Side-chain replacements in a minibinder against a Vulcanisaeta SWIM-type domain protein

The site on this SWIM-type domain-containing protein from Vulcanisaeta poses a mixed chemical problem. A strand offers backbone groups for hydrogen bonding, while the neighbouring helices and loops set hydrophobic side chains among polar and charged ones. A binder has to cover the greasy surface without leaving polar groups buried and unpartnered. All structures and binding outcomes here come from prediction rather than measurement.

Target sequence: MVSRDVILDYVNRANGEWVIRGRVRSRSRPGTWHSVEVRIRRSRDGYISIIGKCDCEAFTRGRMVCWHILHLTNVFIRNRRKVSNEFGVFIN

Starting 85-residue minibinder: QILILRIKFFEKDGLLKAKMRKIIIDGDKEIEYNFLFIFRKDKVSVYVFDSNGKLYYYDVKIPKNISKDEILSVIGKASQEYKNF

Predicted complex (target, then binder):
Amino acid sequence: MVSRDVILDYVNRANGEWVIRGRVRSRSRPGTWHSVEVRIRRSRDGYISIIGKCDCEAFTRGRMVCWHILHLTNVFIRNRRKVSNEFGVFIN
Amino acid sequence: QILILRIKFFEKDGLLKAKMRKIIIDGDKEIEYNFLFIFRKDKVSVYVFDSNGKLYYYDVKIPKNISKDEILSVIGKASQEYKNF
């Protein structure tokens, strides 16, 4: 369940929300991994809501987007079935 | 820092498009950006409106025939490019 640059540590679904915690490899500092948490909810009207946190933001203040959050989200979504089976999570 | 995204896909003028509202919370600061993505054959065109209404426009190259499973990764990467202006 690990891509070359993402390790998933925790996956769960509760109250209509997926909670994913993982580590994403730093591109700017080889050998460094950033801890990332995302919460994903499907909103009404077809919107996807994503709430993310990353420990890298304190050092990269002034950046507009932490790509690690979006990358973790994408890796989870692309591998959702496989990941849910490995973490024992029911998905619809 | 906390990132909040709201994304919706739609079709207009024969093209797949996405609108995204991005909210960044960093301590007491809250910054909002509104994106429009227009997916073309080998690029995505990006319009970004910041909280002051300033518009940024750029293109990001993408492989042809992007699959549905790759679209969020493309949006993620493309949304970072405006910080280079």

Initially, binder Leu3, Leu5 and Ile7 in the first strand form backbone hydrogen bonds with target Gly52, Ile50 and Ile48, respectively. The binder's helix lies against target Met64, Trp67, Asn74 and Ile77. Each candidate carries replacements in the binder and is compared with the reference, the best design up to that point.

The first candidate has glutamate in place of Lys12 and lysine in place of Ser73, and is predicted to bind about the same as the reference. Position 12, in the first strand, has no stable target contact with either charge. In the helix, Ser73 rests against target Asn74, whereas lysine only grazes target Asn74 and Arg78, apparently adding little. Neither replacement is kept.

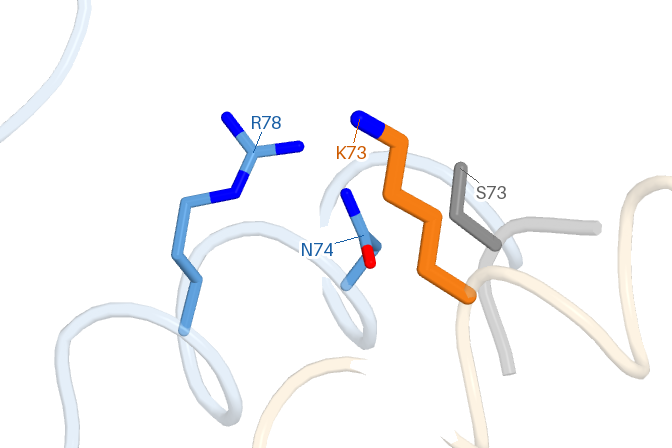
Lysine in place of binder Ser73, with the old side chain gray, the new one orange, and target Asn74 and Arg78 blue. Each close-up shows one of several predicted models, with close polar atoms joined by dashes; the text counts only contacts that most of the models share.

If the binder takes tryptophan in place of both Leu3 and Lys19, it is expected to bind less strongly. Leu3 nestles against target Ile69 and Leu70, while Lys19, in the second strand, only brushes target Tyr47. The candidate cannot be placed reliably and is dropped. A bulky indole at position 3 may crowd the paired strands, though the two effects are not separated.

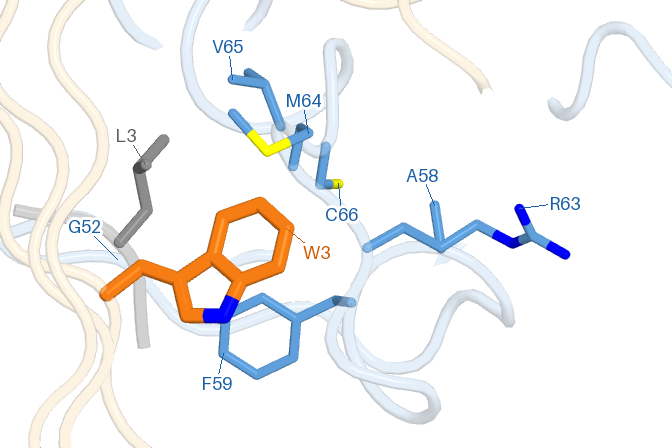
Tryptophan in place of binder Leu3, with target Gly52, Phe59, Met64 and Val65.

With proline in place of Arg6 and asparagine in place of Tyr82, predicted engagement fades sharply. In the reference, Arg6 lies along target Tyr47 and hydrogen-bonds to target Ser49, and helix residue Tyr82 meets target Met64. No dependable complex emerges, and the reference stands. Proline is a plausible cause, since it removes the arginine side chain and fits poorly within a strand.

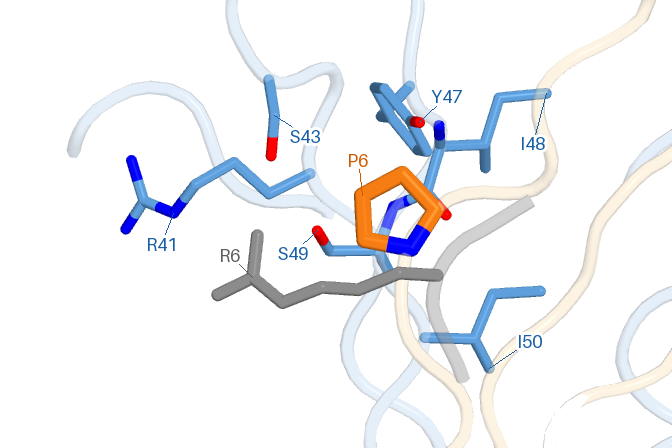
Proline in place of binder Arg6, overlaid on the reference pose, with target Tyr47 and Ser49.

Provided methionine is in place of Leu5 and glycine in place of Ile31, the modelled hold loosens. Leu5 meets target Ile50 through both backbone and side chain, while Ile31, in the third strand, has no lasting target contact. The new arrangement is uncertain, but methionine may fit less snugly, or flexible glycine may destabilize the binder's sheet. Both are discarded.

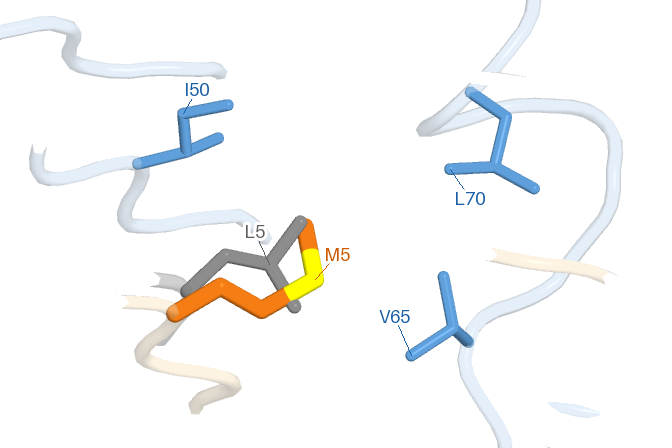
Methionine in place of binder Leu5, with target Ile50, Val65 and Leu70.

The binder bearing alanine in place of Lys22 and asparagine in place of Gln80 greatly underperforms the reference in prediction. Lys22, in the second strand, leans on target Val65, and Gln80, in the helix, on target Trp67. Shortening both may remove too much contact, but without a trustworthy pose neither can be blamed individually. The pair is not adopted.

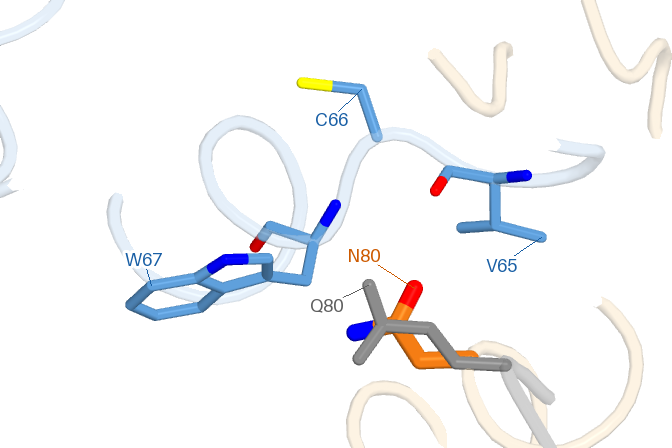
Asparagine in place of binder Gln80, overlaid on the reference pose, with target Val65, Cys66 and Trp67.

Against the reference, the candidate with isoleucine in place of Ser73 and serine in place of Tyr82 is predicted to bind tighter. Ile73 keeps the contact with target Asn74. Binder positions 82 and 83 both let go of target Met64, and binder Leu72 leaves target Ile77. These contacts do not explain the gain, although isoleucine's larger nonpolar surface may suit the facing target helix. Both replacements enter the new reference.

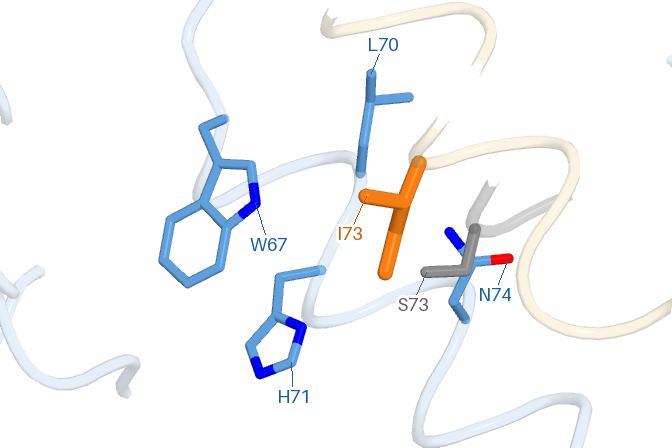
Isoleucine in place of binder Ser73, with target Trp67, Leu70, His71 and Asn74.

If this binder receives aspartate in place of Gly76 and glycine in place of Glu81, it is expected to bind less strongly. Both lie in the helix. Asp76 presses on target Leu70, which glycine only skims, and position 81 stays off the interface. Binder Gln1 gains hydrogen bonds to the backbone of target Cys54 and Cys66, while binder Ile2 loses target Lys53. A carboxylate against leucine, or a helix weakened by Gly81, may outweigh the new bonds. The reference is unchanged.

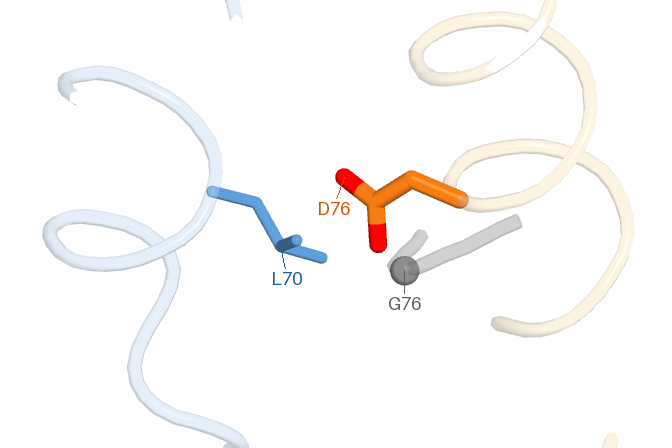
Aspartate in place of binder Gly76, with target Leu70.

With aspartate in place of Gly76 and leucine in place of Lys77, predicted engagement again fades. Helix position 77 has no stable target contact before or after. The binder shifts, Gln1 makes the same new bonds, and Asp76 hydrogen-bonds to target Asn74 while still abutting target Leu70. This pair is also dropped. The shared aspartate suggests a cost to placing charge against this hydrophobic patch, though it is not tested alone.

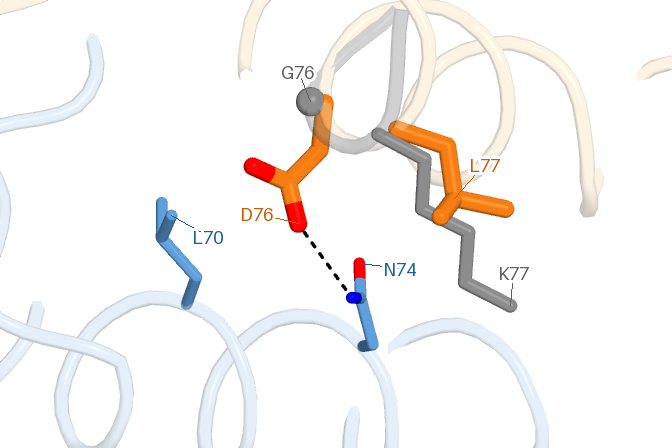
Aspartate and leucine in place of binder Gly76 and Lys77, with the old binder overlaid on the new pose beside target Leu70 and Asn74.

Given tyrosine in place of both Leu3 and Phe9, the modelled hold loosens greatly. Within the first strand, Leu3 pairs with target Gly52 and touches target Ile69, whereas Phe9 only grazes target Phe90. The candidate has no reliable placement and is set aside. As with tryptophan, an aromatic ring may be too large for position 3.

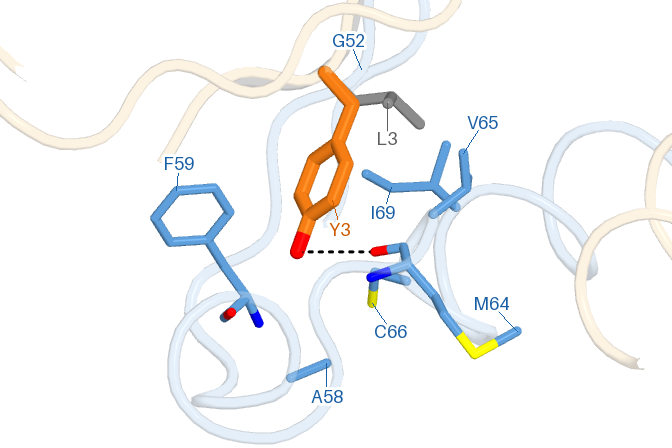
Tyrosine in place of binder Leu3, with target Gly52, Phe59, Val65 and Ile69.

The binder bearing glutamine in place of Phe9 and proline in place of Ile31 falls far below the reference in prediction. Its pose is unresolved, and since neither original residue has much target contact, the interface offers little explanation. Proline in the third strand, or a polar group replacing a hydrophobic ring, may disturb the binder's own fold. Neither is retained.

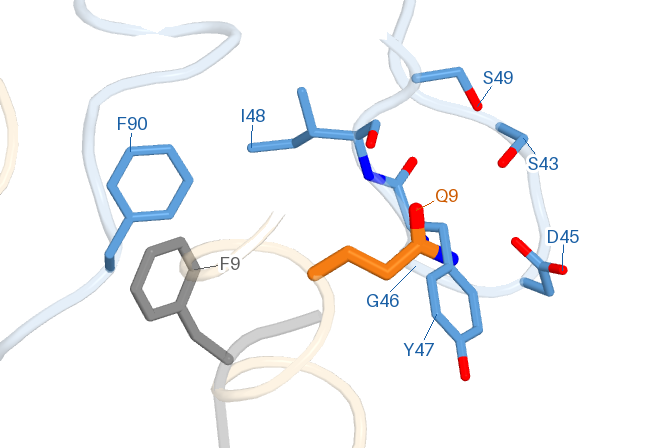
Glutamine in place of binder Phe9, overlaid on the reference pose, with target Tyr47, Ile48 and Phe90.

Compared with the reference, the candidate with glutamate in place of Leu5 and serine in place of Asp69 is predicted to bind far more weakly. Leu5 sits against target Ile50, and helix residue Asp69 against target Arg78. No credible complex results, and the pair is rejected. Glutamate may bury a charge in nonpolar surroundings, while serine gives up a negative charge beside the target's arginine.

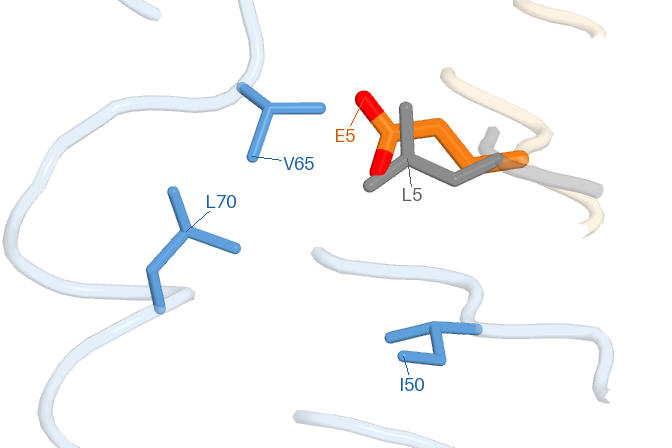
Glutamate in place of binder Leu5, with target Ile50, Val65 and Leu70.

If the binder carries tyrosine in place of Leu3 and glutamine in place of Lys68, it is expected to bind much less strongly. Lys68, in the helix, makes only glancing contact with target Phe90, and the new contacts cannot be assigned. Tyrosine at position 3 now accompanies a large loss with different partners, strengthening the inference that it fits poorly beside target Gly52 and Ile69. The reference stands.

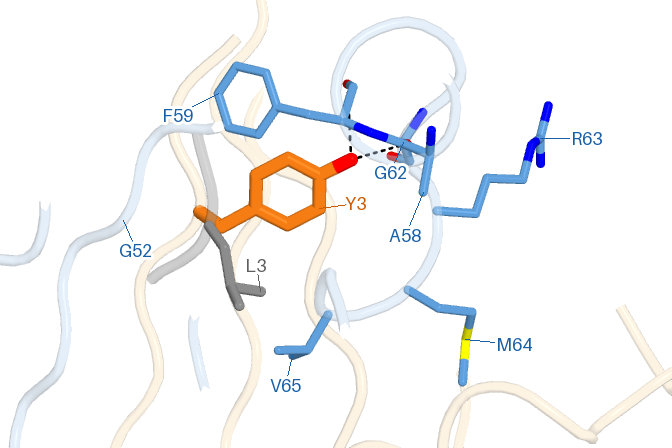
Tyrosine in place of binder Leu3, with target Gly52, Phe59, Arg63 and Met64.

With serine in place of Lys8 and phenylalanine in place of Gln80, predicted engagement falls steeply. In the first strand, Lys8 hydrogen-bonds to the backbone of target Asp45 and lies against target Tyr47. Gln80 contacts target Val65 in this reference. The candidate's placement is doubtful, but serine is probably too short to stand in for lysine, and phenylalanine may crowd the target loop. Both are discarded.

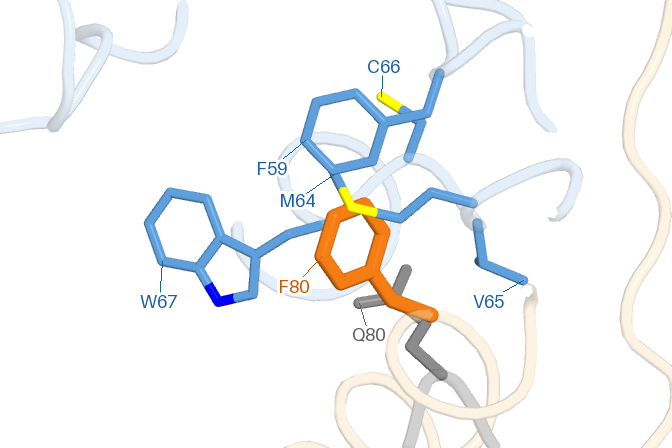
Phenylalanine in place of binder Gln80, overlaid on the reference pose, with target Met64, Val65 and Trp67.

Provided tryptophan is in place of Leu16 and arginine in place of Lys22, the modelled hold stays about the same. Both belong to the second strand. Position 16 loses a faint contact with target Ile91, while Arg22 meets target Val65 more fully than lysine does. Binder Asp69 gains a salt bridge to target Arg80 and binder Leu72 regains target Ile77, but binder Ile2 leaves target Lys53. The changes seem to balance, and neither replacement is kept.

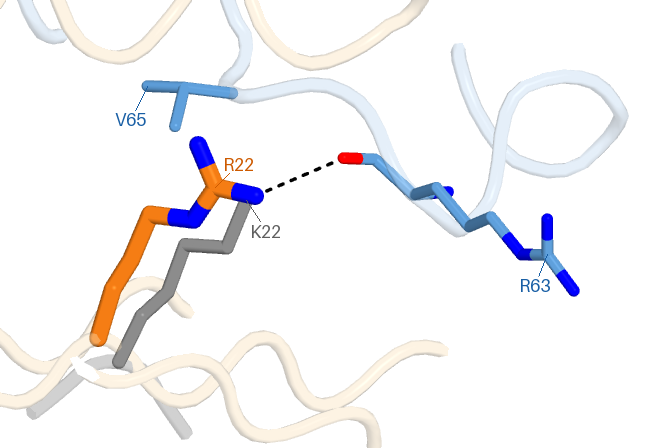
Arginine in place of binder Lys22, with target Arg63 and Val65.

The binder bearing methionine in place of Ile4 and glutamate in place of Arg6 is predicted to underperform the reference by a wide margin. Along the first strand, Ile4 contacts target Ile51, and Arg6 forms a salt bridge with target Asp45 besides engaging target Tyr47 and Ser49. The candidate has no well-defined pose and is dropped. Charge reversal plausibly repels target Asp45, although methionine may contribute.

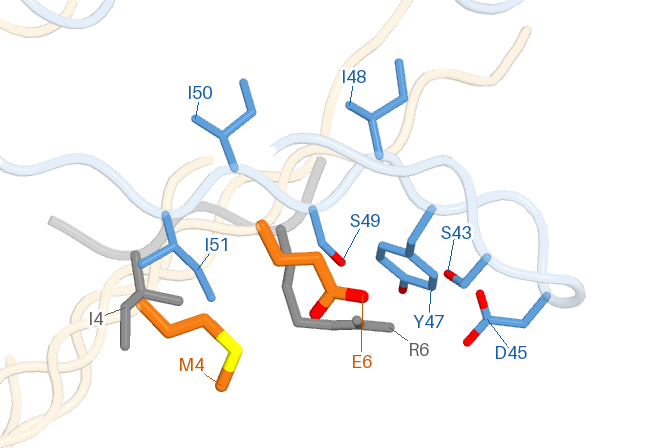
Glutamate and methionine in place of binder Arg6 and Ile4, overlaid on the reference pose, with target Asp45, Tyr47, Ser49 and Ile51.

Relative to the reference, the candidate with phenylalanine in place of Ile71 and glutamine in place of Phe85 is predicted to bind more weakly. Helix position 71 and the terminal loop position 85 lose light contacts with target Phe90 and Arg63, respectively. The binder moves, bringing its Gln1 against target Thr60 and its Leu72 against target Thr73. These exchanges do not clearly account for the decline. The reference remains.

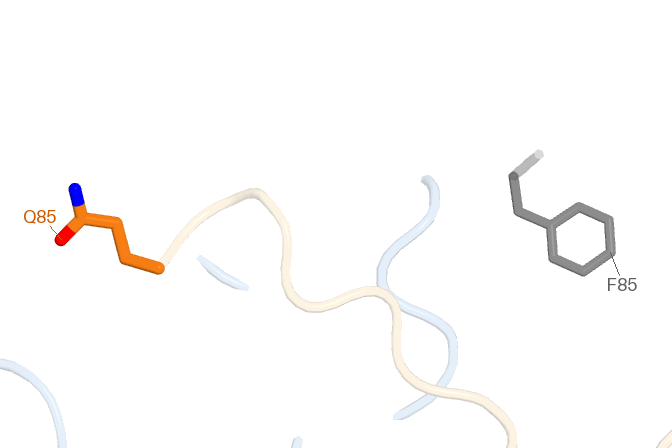
Glutamine in place of binder Phe85, with the old binder overlaid on the new pose and no target residue near enough to draw.

If the binder takes glycine in place of Gln1 and asparagine in place of Gln80, it is expected to bind far more strongly. At the amino terminus, Gln1 brushes target Gly52, Lys53, Cys54 and Ala58, whereas glycine skims target Lys53 and Phe59. Asn80 retains target Val65, adds a hydrogen bond to its backbone and reaches target Met64. As the binder resettles, its Ile24 meets target Arg63 and its Leu72 meets target Leu70 and Thr73, while its Ile2 and Ile73 release target Lys53 and Asn74. Both replacements are kept. The smaller side chains may permit closer seating, but neither earns sole credit. Asn80 also appears in the large loss with Ala22, so its value may depend on Lys22 or the other replacements present.

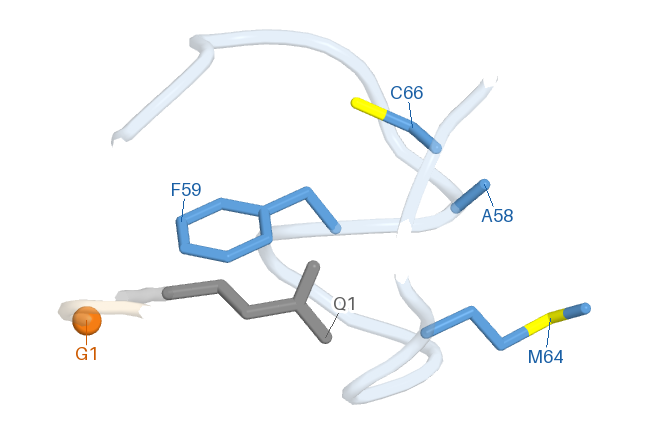
Glycine in place of binder Gln1, with target Ala58, Phe59, Met64 and Cys66.

This candidate is the best overall. It differs from the start by Gly1, Ile73, Asn80 and Ser82, and is predicted to bind far better, through a confidently modelled interface.

Final sequence: GILILRIKFFEKDGLLKAKMRKIIIDGDKEIEYNFLFIFRKDKVSVYVFDSNGKLYYYDVKIPKNISKDEILIVIGKASNESKNF

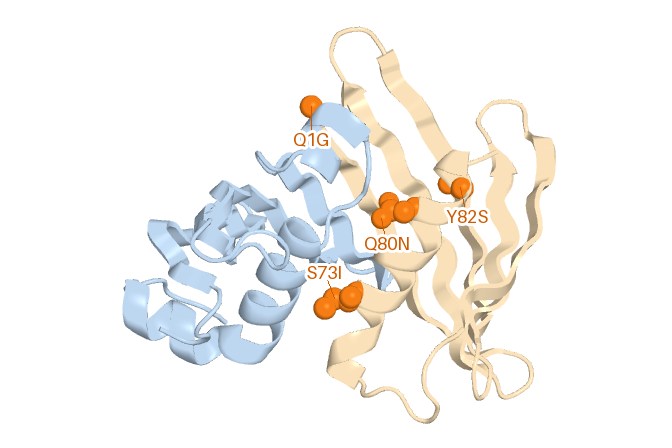
The whole final complex, with the target pale blue, the binder pale orange and the side chains that differ from the start as orange spheres.

For this target, the predictions favor a binder strand whose positions 3, 5 and 7 pair with the backbone of target Gly52, Ile50 and Ile48. Medium-sized aliphatic side chains suit binder positions 3 to 5, with Leu3 fitting among target Phe59, Val65 and Ile69, and Ile4 against target Ile51. Long, positively charged side chains suit binder positions 6 and 8, where they lie along target Tyr47 and reach target Asp45.

On the binder's helix, the favored design puts hydrophobic Leu72 against target Ile50, Leu70 and Thr73, and Ile73 against target Trp67. Binder Asn80 supplies a short amide to the backbone of target Val65, with binder Lys22 and Lys83 contacting the same stretch. Acidic binder residues Asp26 and Asp69 form salt bridges with target Arg63 and Arg78, although binder Lys29 leaves a like charge near target Arg63.

Because the replacements come in pairs, the warnings remain inferences. The predictions disfavor aromatic bulk at binder position 3, negative charge at positions 5, 6 and 76, and proline or glycine at the strand positions where they are tried. They also give no reason to pursue added contacts for their own sake, since new hydrogen bonds can accompany weaker predicted binding.